The target is a Fis family transcriptional regulator from Cyanophyceae, or possibly one domain of it.

Target sequence: MSPSSQFEVKFTLAIHNLPEASKQEAEAKAKEAYVMTLLRQGSISTGKAASLLEISRLEILSLMGQYNISVFPEQTQEELAQEVAETLQVLETYNP

The site is mostly helical. It includes the target's K29 and E32, a stretch from L53 to Y67 with a loop at E54 to S56, and helical residues from T76 to E92. The binder is a nanobody, numbered sequentially along its chain, with binding loops CDR1, CDR2 and CDR3.

Starting nanobody: QVQLQESGGGLVQAGGSLRLSCAVSGIDFSRVLMYWYRQAPGKQRELVAIILANGIIYYADSAKGRFTISRDNTKNTVYLQMDNLKPEDTAVYYCNAERRKVHYWGQGTQVTVSS

Here is the predicted structure of the unmutated complex.
Amino acid sequence: MSPSSQFEVKFTLAIHNLPEASKQEAEAKAKEAYVMTLLRQGSISTGKAASLLEISRLEILSLMGQYNISVFPEQTQEELAQEVAETLQVLETYNP
Amino acid sequence: QVQLQESGGGLVQAGGSLRLSCAVSGIDFSRVLMYWYRQAPGKQRELVAIILANGIIYYADSAKGRFTISRDNTKNTVYLQMDNLKPEDTAVYYCNAERRKVHYWGQGTQVTVSS
Repeated sequence: MSPSSQFEVKFTLAIHNLPEASKQEAEAKAKEAYVMTLLRQGSISTGKAASLLEISRLEILSLMGQYNISVFPEQTQEELAQEVAETLQVLETYNP
Repeated sequence: QVQLQESGGGLVQAGGSLRLSCAVSGIDFSRVLMYWYRQAPGKQRELVAIILANGIIYYADSAKGRFTISRDNTKNTVYLQMDNLKPEDTAVYYCNAERRKVHYWGQGTQVTVSS
């Protein structure tokens, strides 16, 4: 199996005494903004963005609105239909 | 700990209305996707409606024109307004929250529509 192409994104910030929770929250937001920027540019697909952020296809559509990235009505309906089907499959395999 | 609590179910005559509520705690409501499902006796659970965190809404065919989903982010609550109720709407109604692919379920609230 060929290794996937990947790269590391780093920032060095001269900030002292940050609580670990604040640092982790800021890092998560920075990664989200980075991935959503690539999506806006058309450098990655919505499916790839969802995979990179570890969220569902409906979650990426929801997030696109927060970043003012347009979604076509037909694409939105197709993604909603697919998510409904996947959620029903989870219910059938999950015994609450 | 994530908790979902439905309320507003009950007995109503056909043609009547009910408003279901689902209060959500233990999760960032501003990022959560909310679903309403229902399950009638002897039937499989079915989707009723979805509302995304950005306000995009989807209705199943059975709900279109009669049901309205909404959310109030200041109260961490999702609603299902059900109008012109019919006996076939009789079911246990469940709210469901999704965050990071994980789904959280409420206990359900009974809706009974008499003829």

Every structure and binding effect described here is a computed prediction, with no measurement behind it. Each variant makes replacements in the incumbent, the best design so far, and is compared with it.

## Positions 30 and 100

What happens with S30->D in CDR1 and R100->F in CDR3? Predicted affinity rises, and both replacements carry forward. R100 hydrogen-bonded to the backbone of target L53; F100 instead packs against target I55, plausibly a good match of nonpolar surfaces, and keeps the backbone hydrogen bond to E59. D30 gains a backbone hydrogen bond to target Q66, and nearby binder D28 forms a salt bridge with K29. Either replacement could be responsible.

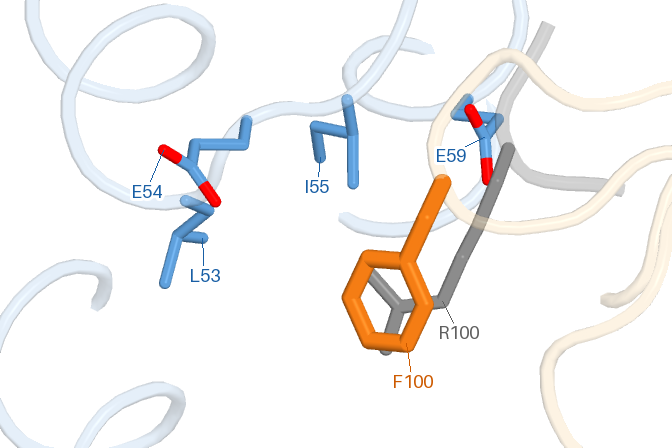
R100->F near target L53, I55 and E59, with the old side chain gray, the new one orange and target residues blue. The close-ups each come from a single predicted structure, whose polar contacts are dashed; some don't hold up in repeat predictions, and the text doesn't count them.

## Positions 33 and 54

How does the nanobody take L33->Y in CDR1 with N54->V in CDR2? It comes out far behind in the prediction, with no reliable binding pose. L33 lay against target L58 and E59, and N54 against S62 and G65. Tyrosine may be too bulky for the first spot, though valine could also be at fault.

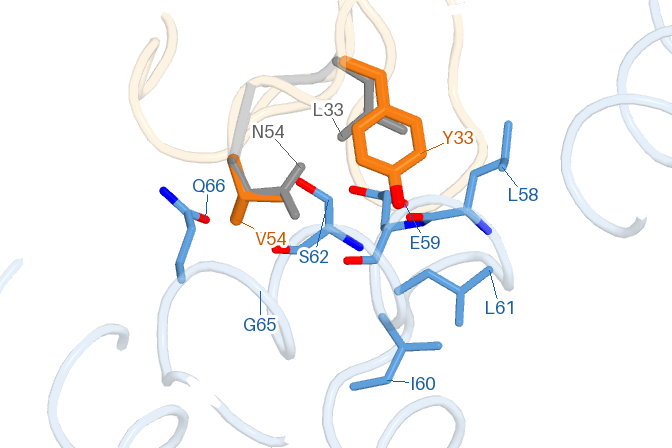
L33->Y and N54->V laid onto the earlier pose, near target L58, E59, S62 and G65.

## Positions 30, 33 and 99

What about D30->N, L33->A and, in CDR3, R99->F? Predicted affinity falls sharply, and again no placement can be trusted. Alanine removes most of the side chain that covered target L58 and E59, while phenylalanine cannot reproduce R99's salt bridge with E59. Both are plausible costs.

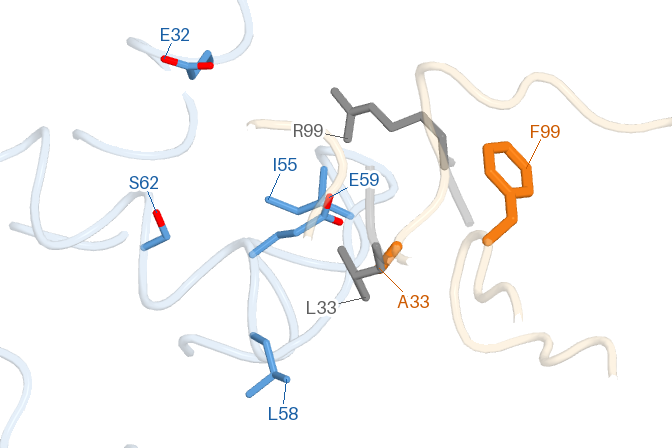
L33->A and R99->F near target L58, E59 and S62.

## Three positions in CDR2

What do N54->Y, I56->F and I57->T do together? They are expected to enhance affinity, and this variant becomes the incumbent. Y54 covers target S62 and G65, as asparagine did, and extends to Q66. Glycine has no side chain, so G65 may leave room for a ring to lie against the helix. Binder position 56 trades contact with target L80 for T76, while 57 has no lasting contact either way. The credit cannot be divided among them.

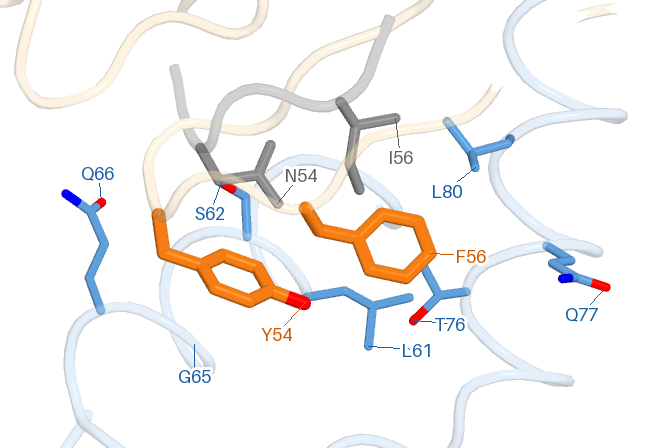
N54->Y and I56->F near target S62, G65, Q66, T76 and L80.

## Positions 53, 98 and 100

Where do A53->I in CDR2 and E98->L and F100->L in CDR3 leave the design? Far behind in the prediction, without a dependable pose. A53 sat against target Q66 with its backbone bonded to S62, E98 hydrogen-bonded to S56, and F100 rested on I55. With no new contacts to inspect, the cause stays open.

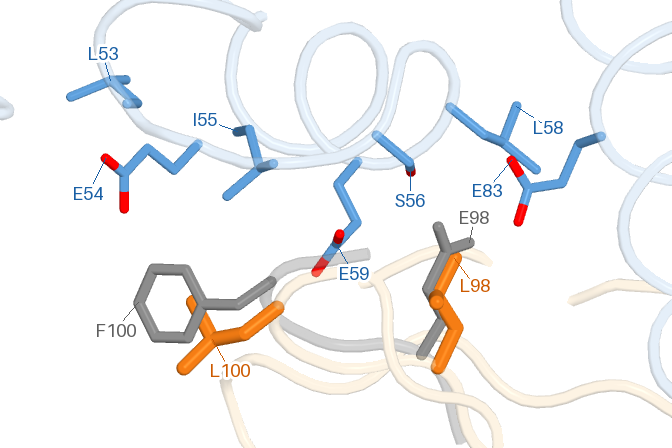
E98->L and F100->L near target I55, S56, E59 and E83.

## Positions 30, 35 and 98

And if E98->L is paired with D30->S and Y35->F in CDR1? The variant comes out ahead in the prediction and takes over as incumbent. E98 held a negative charge close to target E59 and E83. Leucine packs against both without that repulsion, which probably outweighs losing the hydrogen bond to S56. The restored S30 keeps the backbone bond to target Q66, and position 35 still only grazes the target. Leucine is not tested alone, but it evidently does not explain the previous loss by itself.

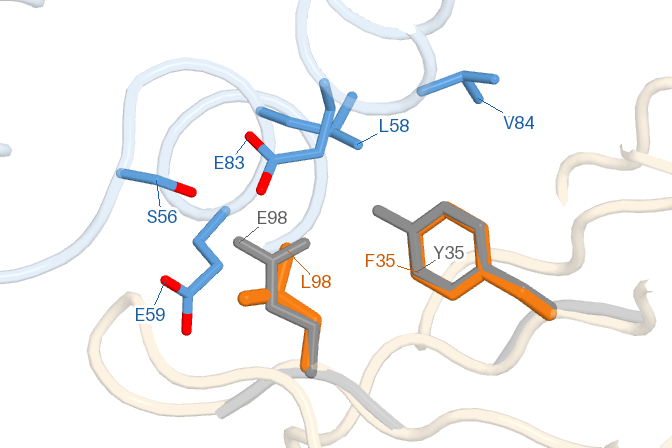
E98->L and Y35->F near target S56, L58, E59, E83 and V84.

## Positions 54, 100 and 101

What follows from Y54->F with F100->H and K101->N in CDR3? Predicted affinity drops steeply. F54 and H100 keep their predecessors' contacts, but N101 retains only S56 of the target's E54 to S56 loop that lysine lay along. The pose shifts, and framework residues Y37, R45 and L47 leave target L88, L91 and V84, although CDR2 gains contacts. Losing a long, positive side chain beside an acidic residue may contribute.

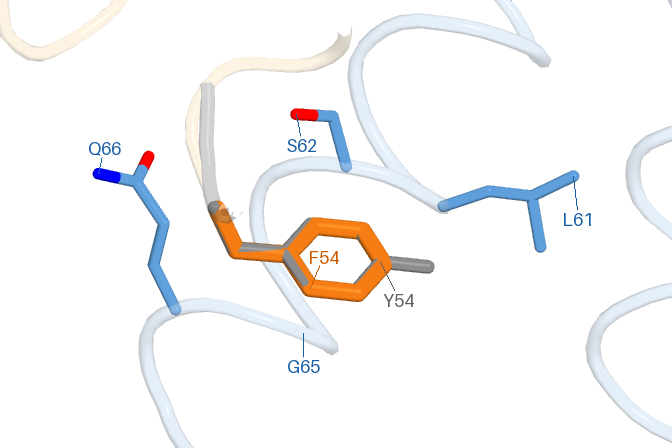
Y54->F near target S62, G65 and Q66, with the old binder laid onto the new pose.

## Positions 54, 56 and 98

How do Y54->N, F56->E and L98->Y fare? They are expected to reduce affinity greatly, and no convincing pose emerges. The binder gives up the ring over target S62, G65 and Q66, and puts a charge where F56 packed on T76 and L80. Tyrosine also adds bulk beside target E59 and E83.

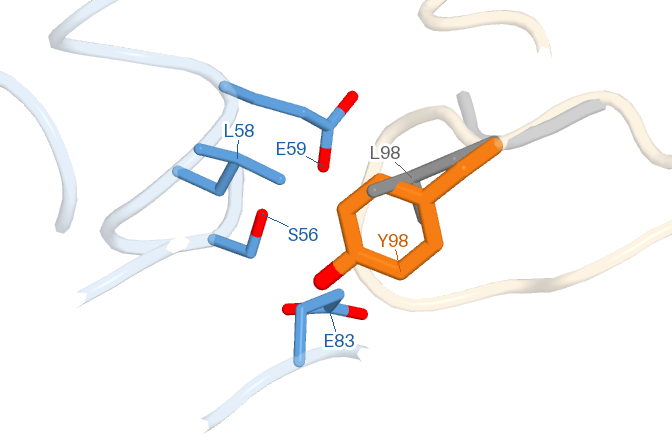
L98->Y laid onto the earlier pose, near target S56, E59 and E83.

## Positions 31, 54 and 98

What if Y54->N and L98->Y come with R31->M in CDR1 instead? This too lands far behind in the prediction. R31 formed a salt bridge with target E32 and packed on L63 and Q66; methionine hardly reaches them. N54 touches only G65. Y98 adds a hydrogen bond to target S56 and packing on L58, apparently too little to compensate.

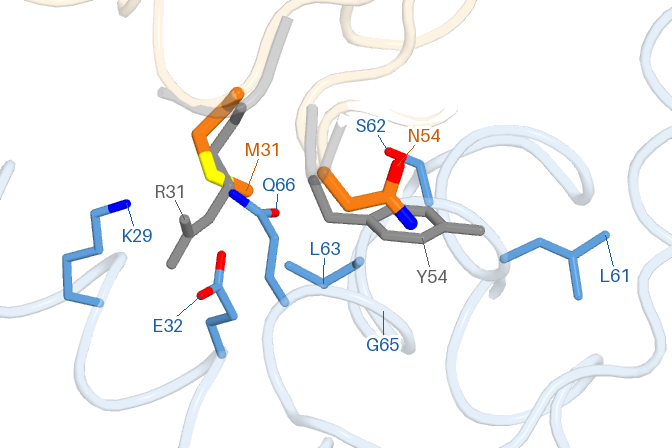
R31->M and Y54->N near target E32, S62, L63, G65 and Q66.

## Positions 30, 33 and 50

What is the effect of S30->Y, L33->E and, in CDR2, I50->A? Predicted affinity falls. E33 hydrogen-bonds to target S62 but loses leucine's packing on L58 and E59, and an acid is probably a poor neighbor for either. The pose moves, with position 50 touching target L88 instead of L80. Y30 keeps the bond to Q66, which comes from the backbone and needs no particular side chain.

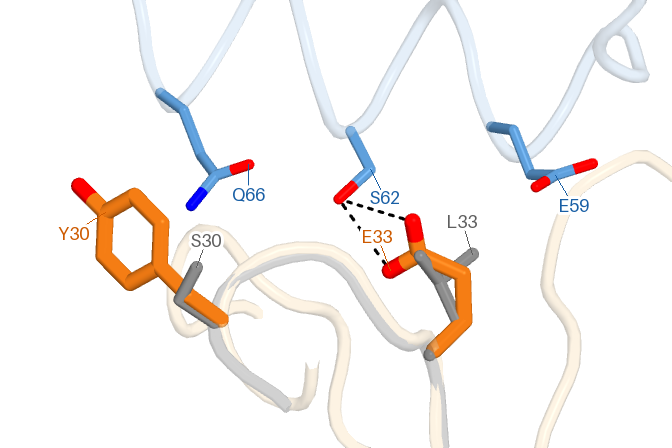
L33->E and S30->Y near target E59, S62 and Q66, with the old binder laid onto the new pose.

## Positions 52, 54 and 58

How does CDR2 respond to L52->H, Y54->L and Y58->L? The variant trails badly in the prediction and cannot be placed with confidence. Binder L52 packed on target L58 and S62, Y54 on S62, G65 and Q66, and Y58 on L80. Reshaping all three may spoil the loop's fit, but none can be singled out.

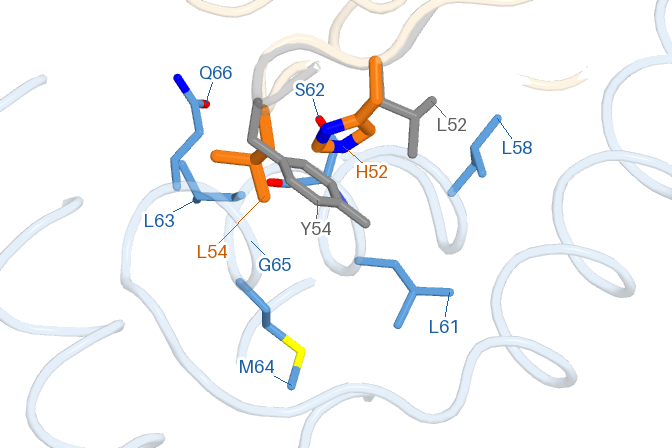
Y54->L and L52->H laid onto the earlier pose, near target L58, S62, G65 and Q66.

## Positions 50, 54 and 100

What comes of I50->M, Y54->H and F100->Y? Predicted affinity is about level, so the incumbent stays. M50 still meets target L80, and Y100 still rests on I55. H54 covers S62, G65 and Q66 and adds a hydrogen bond to the S62 backbone. These similar side chains seem to do much the same jobs, although small gains and losses could be canceling.

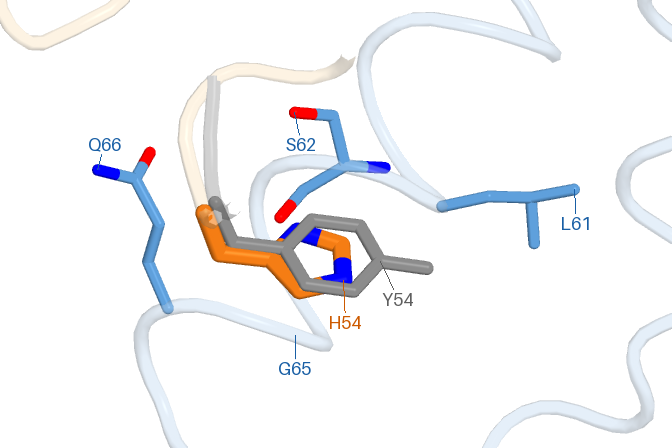
Y54->H near target S62, G65 and Q66.

## Positions 33, 50 and 54

What does combining L33->V, I50->F and Y54->N give? A large fall in predicted affinity. F50 reaches target L58 and V84 as well as L80, but the shorter V33 and N54 both lose their packing on S62, and N54 also leaves Q66. Binder R31 stops packing on E32 and Q66. Extra nonpolar contact in one place seems not to repay a looser fit along this helix.

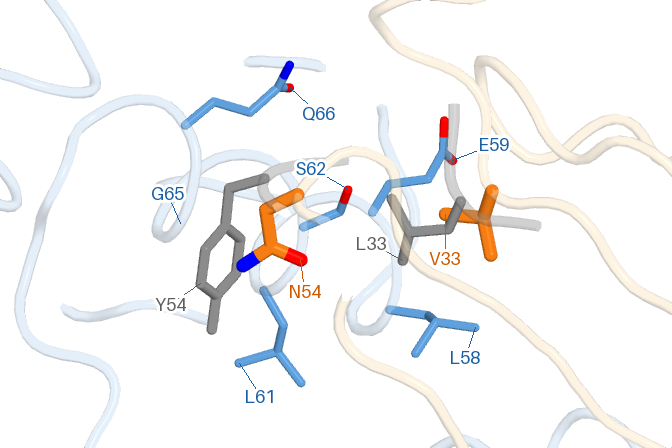
Y54->N and L33->V near target L58, E59, S62, G65 and Q66.

## Positions 53 and 54

What about just A53->I and Y54->N? The pair is expected to reduce affinity. I53 keeps its backbone bond to target S62 and packs on S62 and L63 in place of Q66, while N54 again touches only G65. Binder S30 and R31 also lose contacts with Q66, which suggests that the neighboring loops rely on each other for their fit.

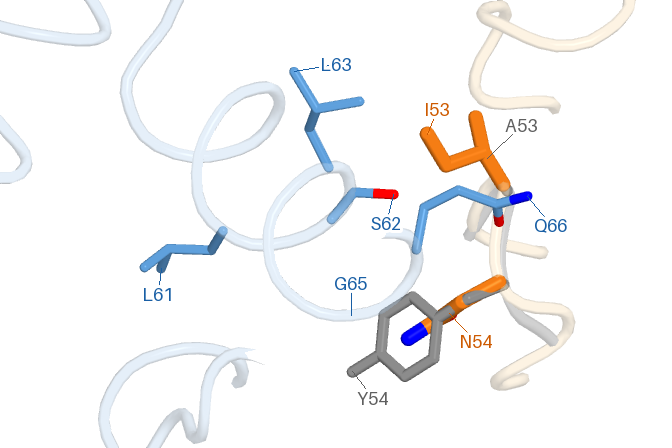
Y54->N and A53->I near target S62, L63, G65 and Q66.

## Positions 31 and 52

How do R31->Y and L52->D compare with the incumbent? They come out far behind in the prediction, with no credible pose. Tyrosine cannot make arginine's salt bridge with target E32. Aspartate puts a charge where leucine met target L58, and burying a charge against a nonpolar side chain is usually costly.

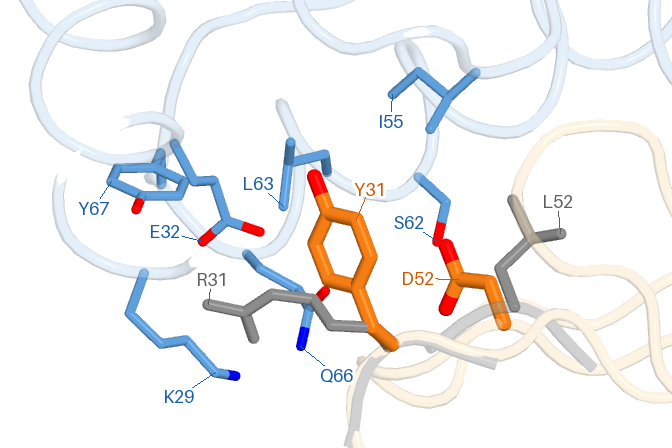
R31->Y and L52->D laid onto the earlier pose, near target E32, S62, L63 and Q66.

## Positions 28, 52 and 53

What happens with D28->Y in CDR1 plus L52->A and A53->P? Predicted affinity falls a long way. Y28 swaps the salt bridge with target K29 for a hydrogen bond and packing. A52 no longer reaches target L58, and P53 only skims S62 and Q66. Proline has no backbone NH and restricts loop shape, which may explain why the backbone bond to S62 disappears.

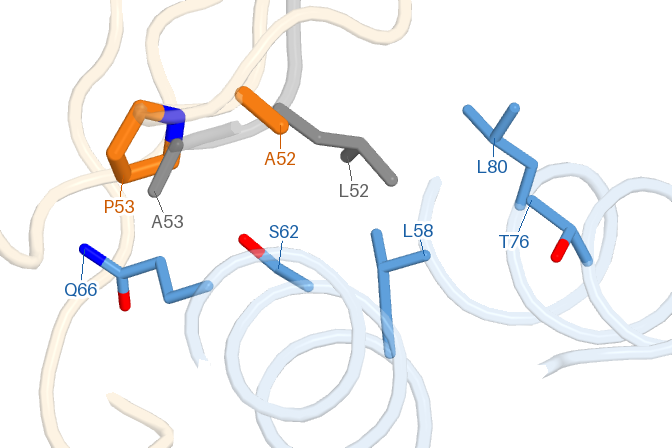
L52->A and A53->P near target L58, S62 and Q66.

## Positions 31, 54 and 98 again

Where do R31->Y, Y54->T and L98->I lead? They are expected to reduce affinity substantially. Y31 hydrogen-bonds to target K29 and E32 but gives up the salt bridge and the packing on Q66, and T54 loses S62. I98 scarcely contacts target E59 and E83 despite being leucine's isomer, so shape probably matters there alongside charge.

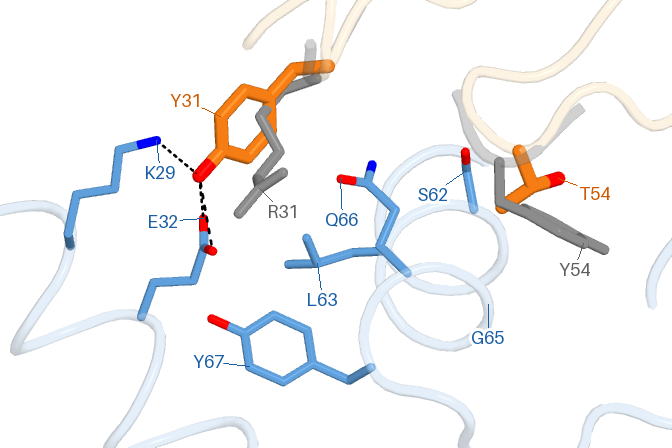
R31->Y and Y54->T near target K29, E32, S62, G65 and Q66.

## Positions 53 and 99

What is the result of A53->T with R99->Y? The variant comes out behind in the prediction. T53 keeps alanine's contacts and adds hydrogen bonds to target S62 and Q66, but Y99 only brushes E59, arginine's salt-bridge partner. Binder R31 and L52 also lose packing. New hydrogen bonds must displace water, so they may return too little to cover these losses.

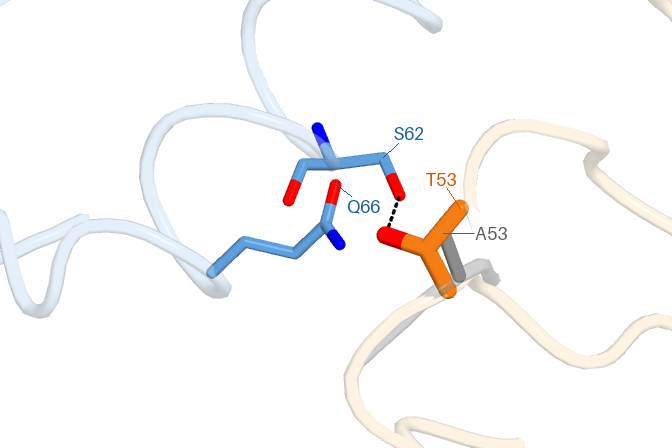
A53->T near target S62 and Q66.

## Positions 33 and 52

What do L33->T and L52->T do? Predicted affinity declines sharply. Both leucines packed on target L58 and S62, and L33 also on E59, whereas the threonines make only glancing contact with the target. Shorter, more polar side chains probably leave this patch poorly covered.

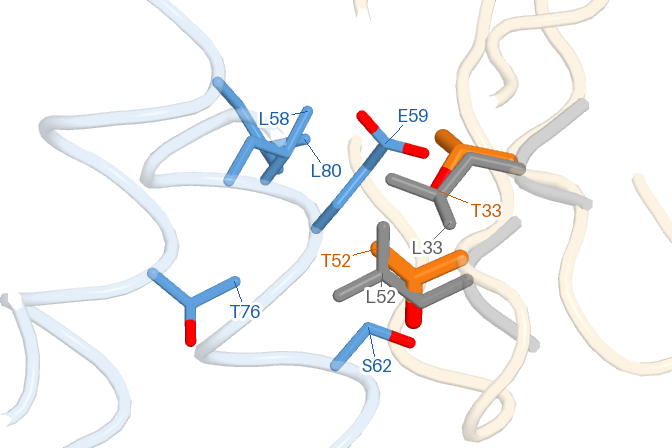
L52->T and L33->T near target L58, E59 and S62.

## What the predictions favor

The best design overall is the incumbent established by D30->S, Y35->F and E98->L. Relative to the start it carries Y35->F, N54->Y, I56->F, I57->T, E98->L and R100->F. It comes out far ahead of the start in the prediction, with a confidently modelled interface.

Final nanobody: QVQLQESGGGLVQAGGSLRLSCAVSGIDFSRVLMFWYRQAPGKQRELVAIILAYGFTYYADSAKGRFTISRDNTKNTVYLQMDNLKPEDTAVYYCNALRFKVHYWGQGTQVTVSS

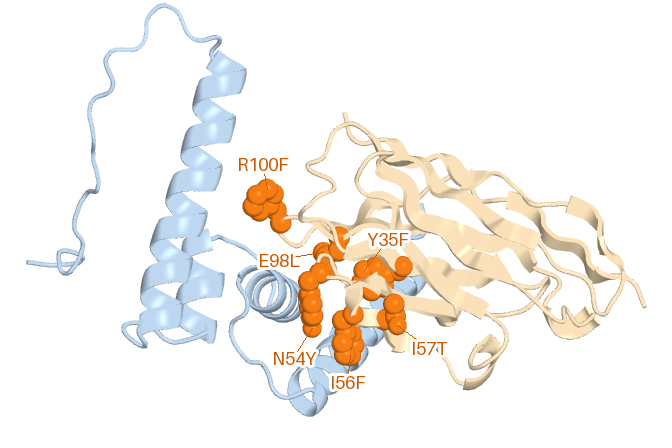
The final complex, with the target pale blue, the binder pale orange and side chains that differ from the start as orange spheres.

Since replacements always come in groups, these preferences are inferences. At the target's L58 to Q66 helix, the predictions favor leucines at binder 33 and 52, a small alanine at 53, and tyrosine at 54, where histidine also appears tolerated. Every variant that replaces either leucine falls behind.

In CDR3 they favor an uncharged leucine at 98 beside target E59 and E83, and phenylalanine, or perhaps tyrosine, at 100 against I55. K101 lies along the target's loop, and H103 hydrogen-bonds to E83 and T87. Opposite charges are best kept paired: binder D28 with target K29, R31 with E32, and R99 with E59.

The target's T76 to L91 stretch takes largely nonpolar packing. Binder I50, F56 and Y58 gather on L80, while framework Y37, R45, L47 and W105 cover V84, T87, L88 and L91.

The predictions argue against acids beside the target's glutamates or nonpolar patches, short or polar substitutes for the central leucines, proline at binder 53, and giving up a salt bridge or close packing for an extra hydrogen bond.